Interviewer: The target is a bacterial response regulatory domain-containing protein: MAGKRVLIIDDDPDLVEAVSMLLETEGMEPLAAYGGIEGLEKARQESPDLIVLDVMMEDKDGFAVAKEVSKDQALRDIPVIMLTAVADHAMDSSYAPHSAIKSLEVDEWFDKPVDPAALVKRIKELVG

The starting nanobody is: EVQLVESGGGLVQPGGSLRLSCAASGFPFSRYNMSWVRQAPGKGLEWIGRIYRGGPAEYNPSLKSLVTISRDNSKNTLYLQMNSLRAEDTATYYCARTSAYFDGDTGGFNYGFSYWGQGTTVTVSS

Computed backbone of the complex, before any changes:
Amino acid sequence: MAGKRVLIIDDDPDLVEAVSMLLETEGMEPLAAYGGIEGLEKARQESPDLIVLDVMMEDKDGFAVAKEVSKDQALRDIPVIMLTAVADHAMDSSYAPHSAIKSLEVDEWFDKPVDPAALVKRIKELVG
Amino acid sequence: EVQLVESGGGLVQPGGSLRLSCAASGFPFSRYNMSWVRQAPGKGLEWIGRIYRGGPAEYNPSLKSLVTISRDNSKNTLYLQMNSLRAEDTATYYCARTSAYFDGDTGGFNYGFSYWGQGTTVTVSS
């Protein structure tokens, strides 16, 4: 666990802070990005050990980010956990402007609201 | 090219124990979460558990006390330890590579199994 670097891409600063604090108590290094474009840039620059990725972001949604991660040779081996608020609502074409997404493979997901302790536990289970 | 080969099945008496193995090849085993699934004769598939690439496992609550999943990334091998076996544990046991999949048709995530082994048969009989 020690020295693992976790990038949290989410525009909710309270969630980022809560998760970051718990990661630090576990000896991990939190990295933060508050939008999809910033998140991709930081993933390329920092080469994190895991990415936590919110779906609902204004600049570039999490499905688009995850797709780019899966195709980028430098990033595709990094585990991805998706955070979604859409589990109770079918993702419709108007919300998902990248409507060509028929399927997406990631390592795990959580429905919001997410318990930061549960998320950190899953992060530890994936980075080990 | 991806191969998952289960072994270790056979005939065992009630109350006995058995350890199954799954040899993986053709993909970077250490990067994937894995599952064990079983199918009793004439029944549907039953998920046993999932082991994360970092080592910890989650179990079907109804089986949690009877099974332990482990992995050895240096040997590309997945294990299922079963104890206190009962006649109802008679089944074909499969290992599978597991991921979380978003399905654009349903608009949600679910676990999926991209590759399966051939299975190994366990018979619990007196």

Designer: All structures here are computed, so every effect on binding is a prediction, not a measurement.

Interviewer: Numbering each chain sequentially, what does binder Tyr101 to Glu do?

Designer: This CDR3 tyrosine lies against target Glu105 and hydrogen-bonds to it. The mutation is predicted to weaken binding greatly. No reliable pose emerges, probably because the new carboxylate repels Glu105.

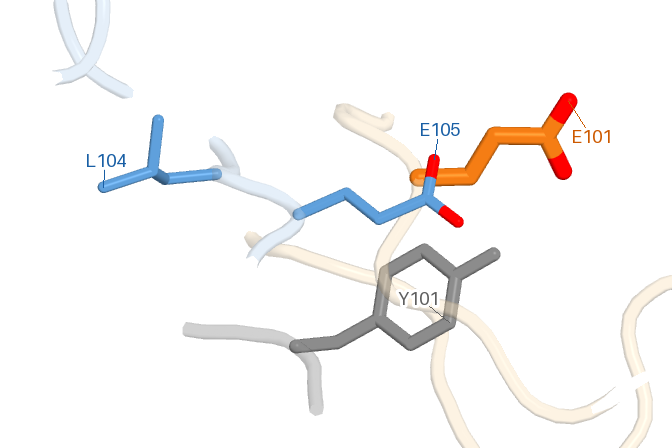
Tyr101 to Glu is overlaid on the parent pose, with the old side chain gray, the new one orange, and target Leu104 and Glu105 blue. Each close-up shows one of several predicted models, with close polar atoms joined by dashes; the text counts only contacts that most of the models share.

Interviewer: What about Tyr52 to Phe, in CDR2?

Designer: The tyrosine rests against target Arg122 and Glu125, hydrogen-bonding to the arginine. This design ranks higher and becomes the parent sequence, the base for further mutations. The pose shifts, and the ring still touches both helix residues, suggesting that packing matters more than the hydroxyl.

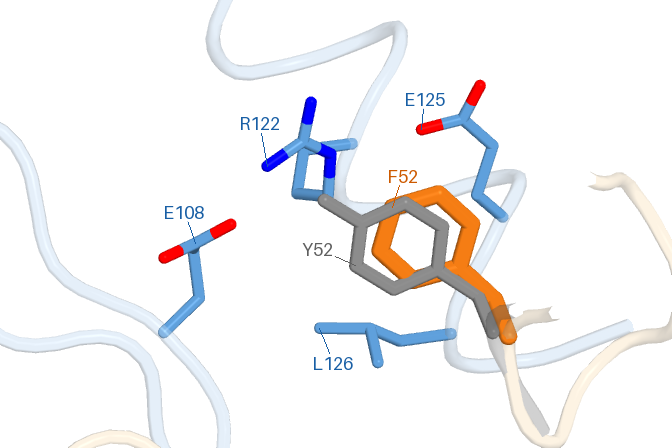
Tyr52 to Phe is shown beside target Arg122 and Glu125.

Interviewer: And Phe52 to His?

Designer: Replacing the ring that covers target Arg122 and Glu125 is expected to hurt badly. The model finds no convincing placement; histidine may be too small and polar for this patch.

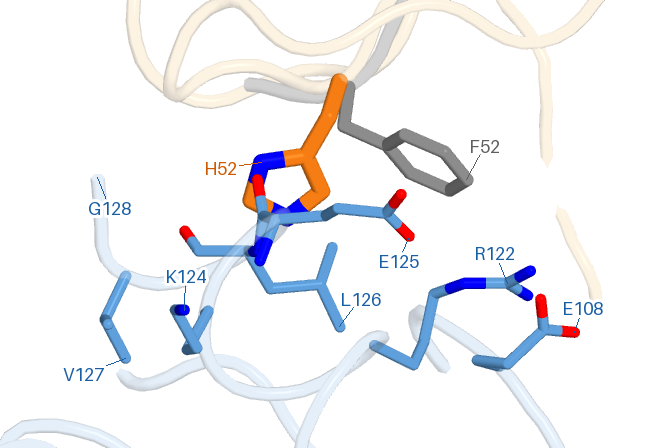
Phe52 to His is overlaid on the parent pose near target Arg122, Glu125 and Leu126.

Interviewer: What if Arg31 to Ile, Glu58 to Trp and Gly104 to Gln come together?

Designer: Arg31 in CDR1 forms a salt bridge with target Asp77, as Glu58 in CDR2 does with target Arg122. Gly104 in CDR3 has no consistent partner in this parent. The design ranks far lower, without a dependable pose. Losing the salt bridges could explain it, but no mutation can be singled out.

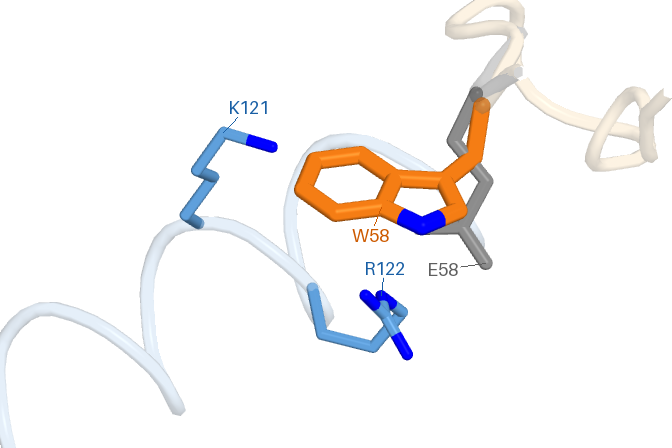
Glu58 to Trp is overlaid on the parent pose by target Lys121 and Arg122.

Interviewer: How does Arg50 to His fare?

Designer: This CDR2 arginine pairs with target Glu108, though it also sits near the like charge of target Arg122. The mutation is predicted to be very harmful. The binder shifts and histidine makes no lasting contact, so the salt bridge apparently outweighs the repulsion.

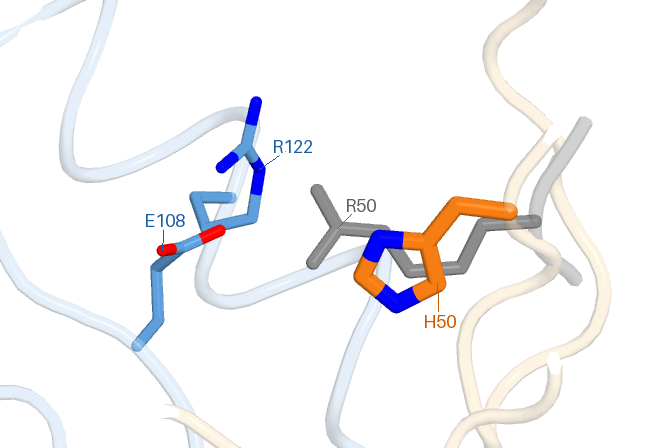
Arg50 to His appears with target Glu108 and Arg122.

Interviewer: What about combining Arg53 to Ile, Tyr101 to His and Phe109 to Met?

Designer: Arg53 in CDR2 pairs with target Asp107, hydrogen-bonds to the Asp77 backbone and touches Pro79 and Leu126. Tyr101 meets target Glu105. Phe109 in CDR3 occupies a largely hydrophobic patch of target Phe63, Met82, Thr84, Val106 and Trp109. By the model, this design is far less likely to bind. Its pose is uncertain, and lost polar contacts or poorer packing could each contribute.

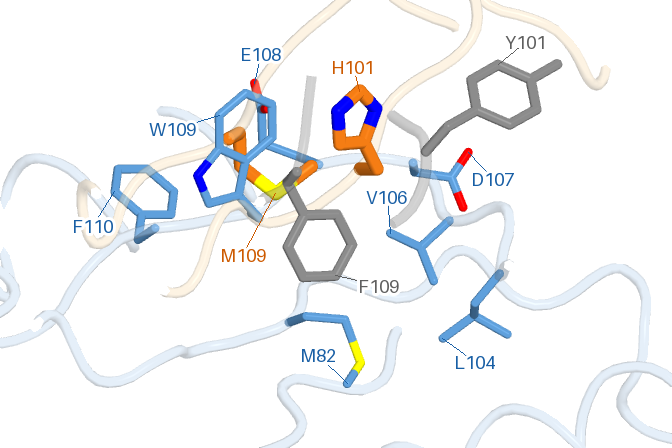
Phe109 to Met and Tyr101 to His are overlaid on the parent pose near target Met82, Val106 and Trp109.

Interviewer: And binder Phe109 to Trp alone?

Designer: Enlarging the ring on that hydrophobic patch is predicted to be harmless, with no clear gain, so the parent sequence stays. The pose adjusts and tryptophan touches the same residues, suggesting there is room for it.

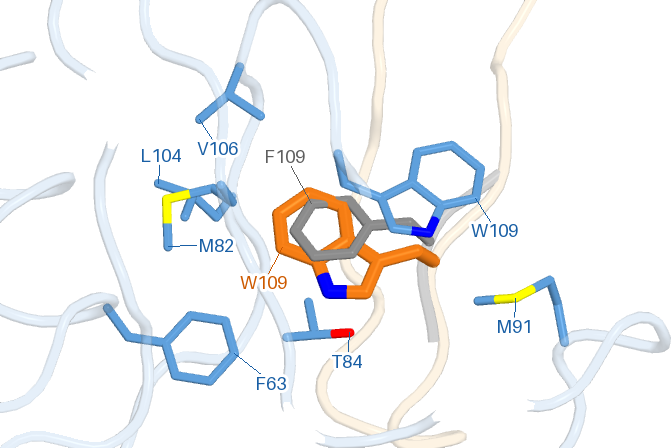
Phe109 to Trp is shown among target Phe63, Met82, Thr84, Val106 and Trp109.

Interviewer: What happens with Gly54 to Tyr?

Designer: This CDR2 glycine hydrogen-bonds to target Glu125, backbone to backbone. The design ranks far lower and cannot be placed with confidence. A bulky ring may crowd the helix end, or the loop may need glycine's flexibility.

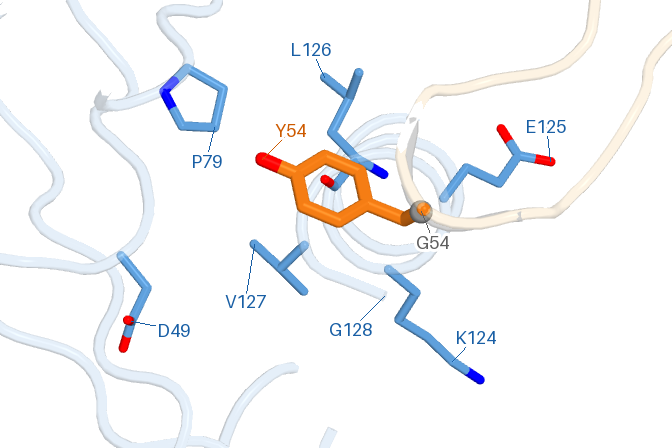
Gly54 to Tyr is overlaid on the parent pose near target Glu125, Leu126 and Gly128.

Interviewer: How about Phe109 to Tyr?

Designer: Phenylalanine contacts the hydrophobic patch, including target Val106. Tyrosine is predicted to weaken binding. It keeps the other partners but loses Val106, while binder Phe52 picks up target Leu126. The hydroxyl probably suits these nonpolar surroundings poorly.

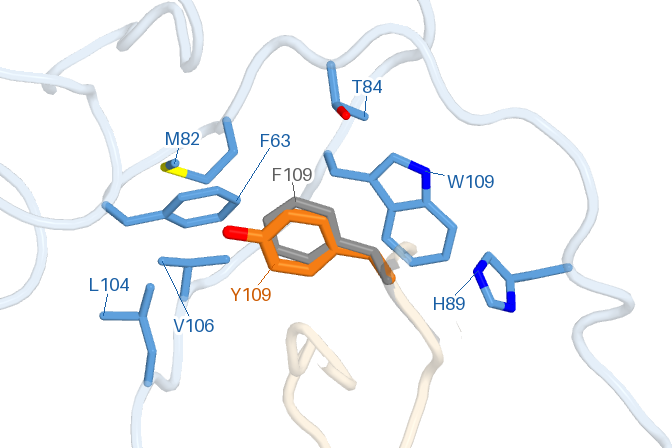
Phe109 to Tyr appears near target Phe63, Met82 and Val106, with the parent overlaid on the new pose.

Interviewer: What do Arg31 to Lys, Tyr101 to Leu and Phe109 to Trp do together?

Designer: The old residues meet target Asp77, Glu105 and the hydrophobic patch, respectively. The combination is predicted to strengthen binding and becomes the parent sequence. Each keeps its packing partners, although Lys31 lacks the salt bridge and Leu101 the hydrogen bond. Binder Arg97 gains a salt bridge with target Glu105, which may compensate. Tryptophan alone makes little difference, and the credit here cannot be assigned.

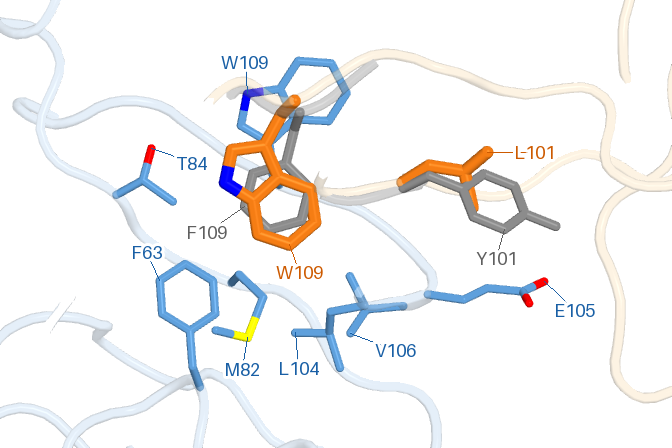
Phe109 to Trp and Tyr101 to Leu are shown with target Phe63, Glu105 and Trp109.

Interviewer: And Gly112 to His, in CDR3?

Designer: The glycine has no regular contact with the target. The mutation is expected to help and is carried forward. Histidine only grazes target Glu105, while the binder's Arg97 salt bridge disappears and its Phe102 stops packing against target Leu104. These contacts do not explain the gain.

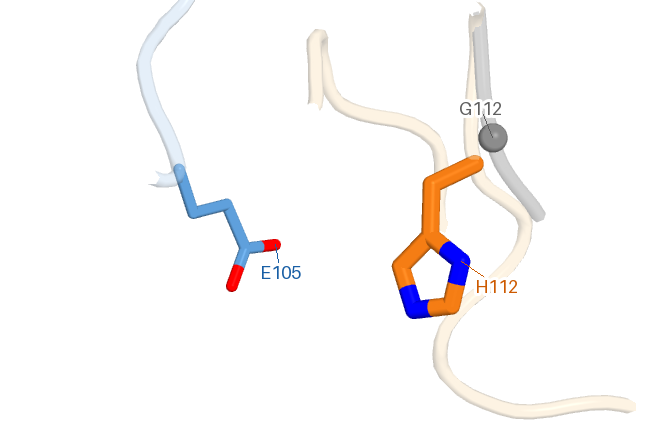
Gly112 to His is shown beside target Glu105.

Interviewer: What about Asp103 to Glu, Gly107 to Lys and Gly108 to Ala?

Designer: In this stretch of CDR3, Asp103 brushes target Lys102, Gly107 skims target Ala90, and Gly108 has no stable partner. The design ranks about level and is not kept. Lys107 reaches target Tyr95, but Glu103 remains marginal and Ala108 unengaged, suggesting a tolerant edge of the interface.

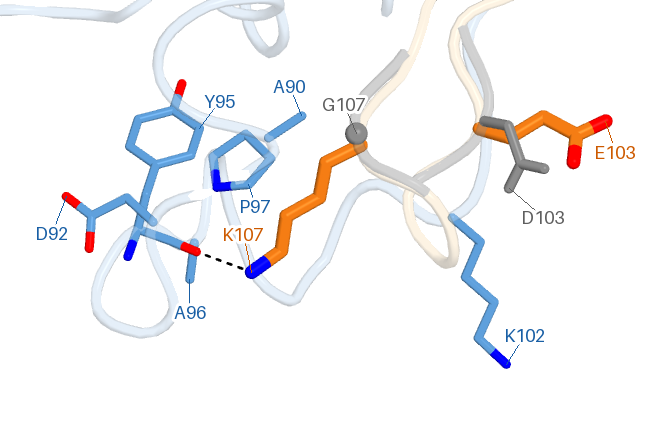
Gly107 to Lys and Asp103 to Glu appear with target Ala90, Tyr95 and Lys102.

Interviewer: How does Ser99 to Tyr turn out?

Designer: This CDR3 serine nestles against target Glu105 with a hydrogen bond. Tyrosine is predicted to weaken binding sharply. No trustworthy pose results, plausibly because the ring cannot fit where serine does.

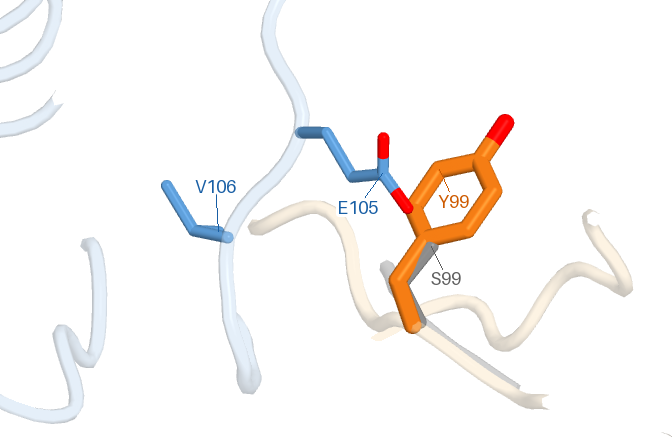
Ser99 to Tyr is overlaid on the parent pose beside target Glu105 and Val106.

Interviewer: And Gly107 to Phe?

Designer: Glycine makes only glancing contact with target Ala90. Predicted binding hardly changes, so the parent sequence stands. The ring settles against target Val86 and Pro97, but as with lysine, added contact here seems to bring little.

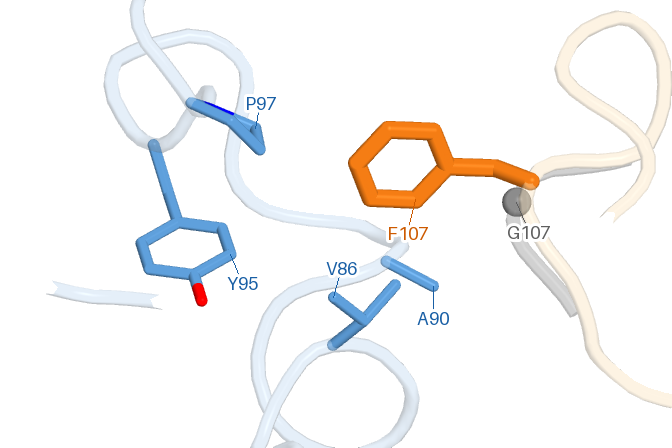
Gly107 to Phe is shown with target Val86, Ala90 and Pro97.

Interviewer: What does Phe52 to Lys do?

Designer: It removes the ring lying against target Arg122 and Glu125, and is expected to hurt severely. Lysine pairs with target Glu108 but sits near the positive Arg122. Binder Arg50 loses its own bridge to Glu108, and binder Arg53 its hydrogen bond to target Asp77. Lysine seems to sacrifice packing while competing for a neighbor's partner.

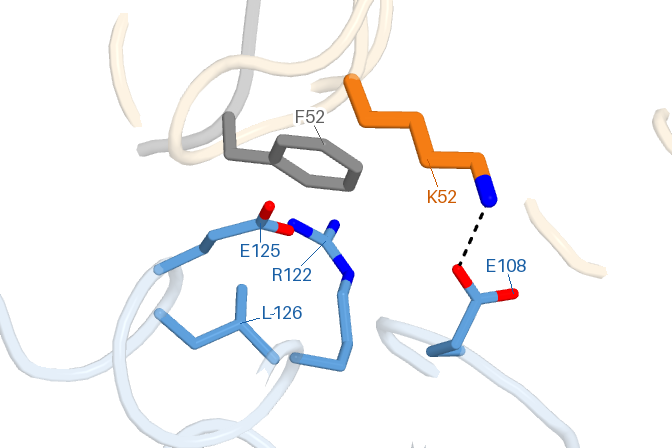
Phe52 to Lys appears with target Glu108, Arg122 and Glu125.

Interviewer: Which design ranks highest overall?

Designer: The one carrying Arg31 to Lys, Tyr52 to Phe, Tyr101 to Leu, Phe109 to Trp and Gly112 to His. It ranks far above the start, with a confidently predicted interface.

Its sequence is: EVQLVESGGGLVQPGGSLRLSCAASGFPFSKYNMSWVRQAPGKGLEWIGRIFRGGPAEYNPSLKSLVTISRDNSKNTLYLQMNSLRAEDTATYYCARTSALFDGDTGGWNYHFSYWGQGTTVTVSS

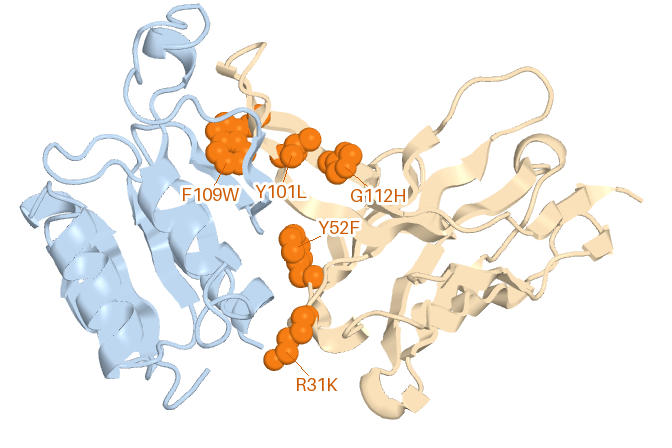
The whole complex shows the target pale blue, the binder pale orange, and side chains differing from the start as orange spheres.

Interviewer: What does this target want from a binder?

Designer: The predictions favor a CDR3 whose Ala100, Phe102 and Gly104 pair backbones with target Val106, Leu104 and Lys102. Binder position 109 prefers phenylalanine or tryptophan on the hydrophobic patch. Beside target Glu105, a small Ser99 and an uncharged tyrosine or leucine at 101 fit, while binder Tyr111 hydrogen-bonds to target Glu108.

In CDR2, they favor a nonpolar ring at 52 and glycine at 54 against the target helix, with Arg50, Arg53 and Glu58 facing target Glu108, Asp107 and Arg122. Of those charged binder residues, only Arg50 is mutated alone.

Binder positions 103, 107 and 108 appear forgiving. The predictions argue against an acid at 101, bulk at 54 or 99, tyrosine at 109, histidine at 50, and histidine or lysine at 52.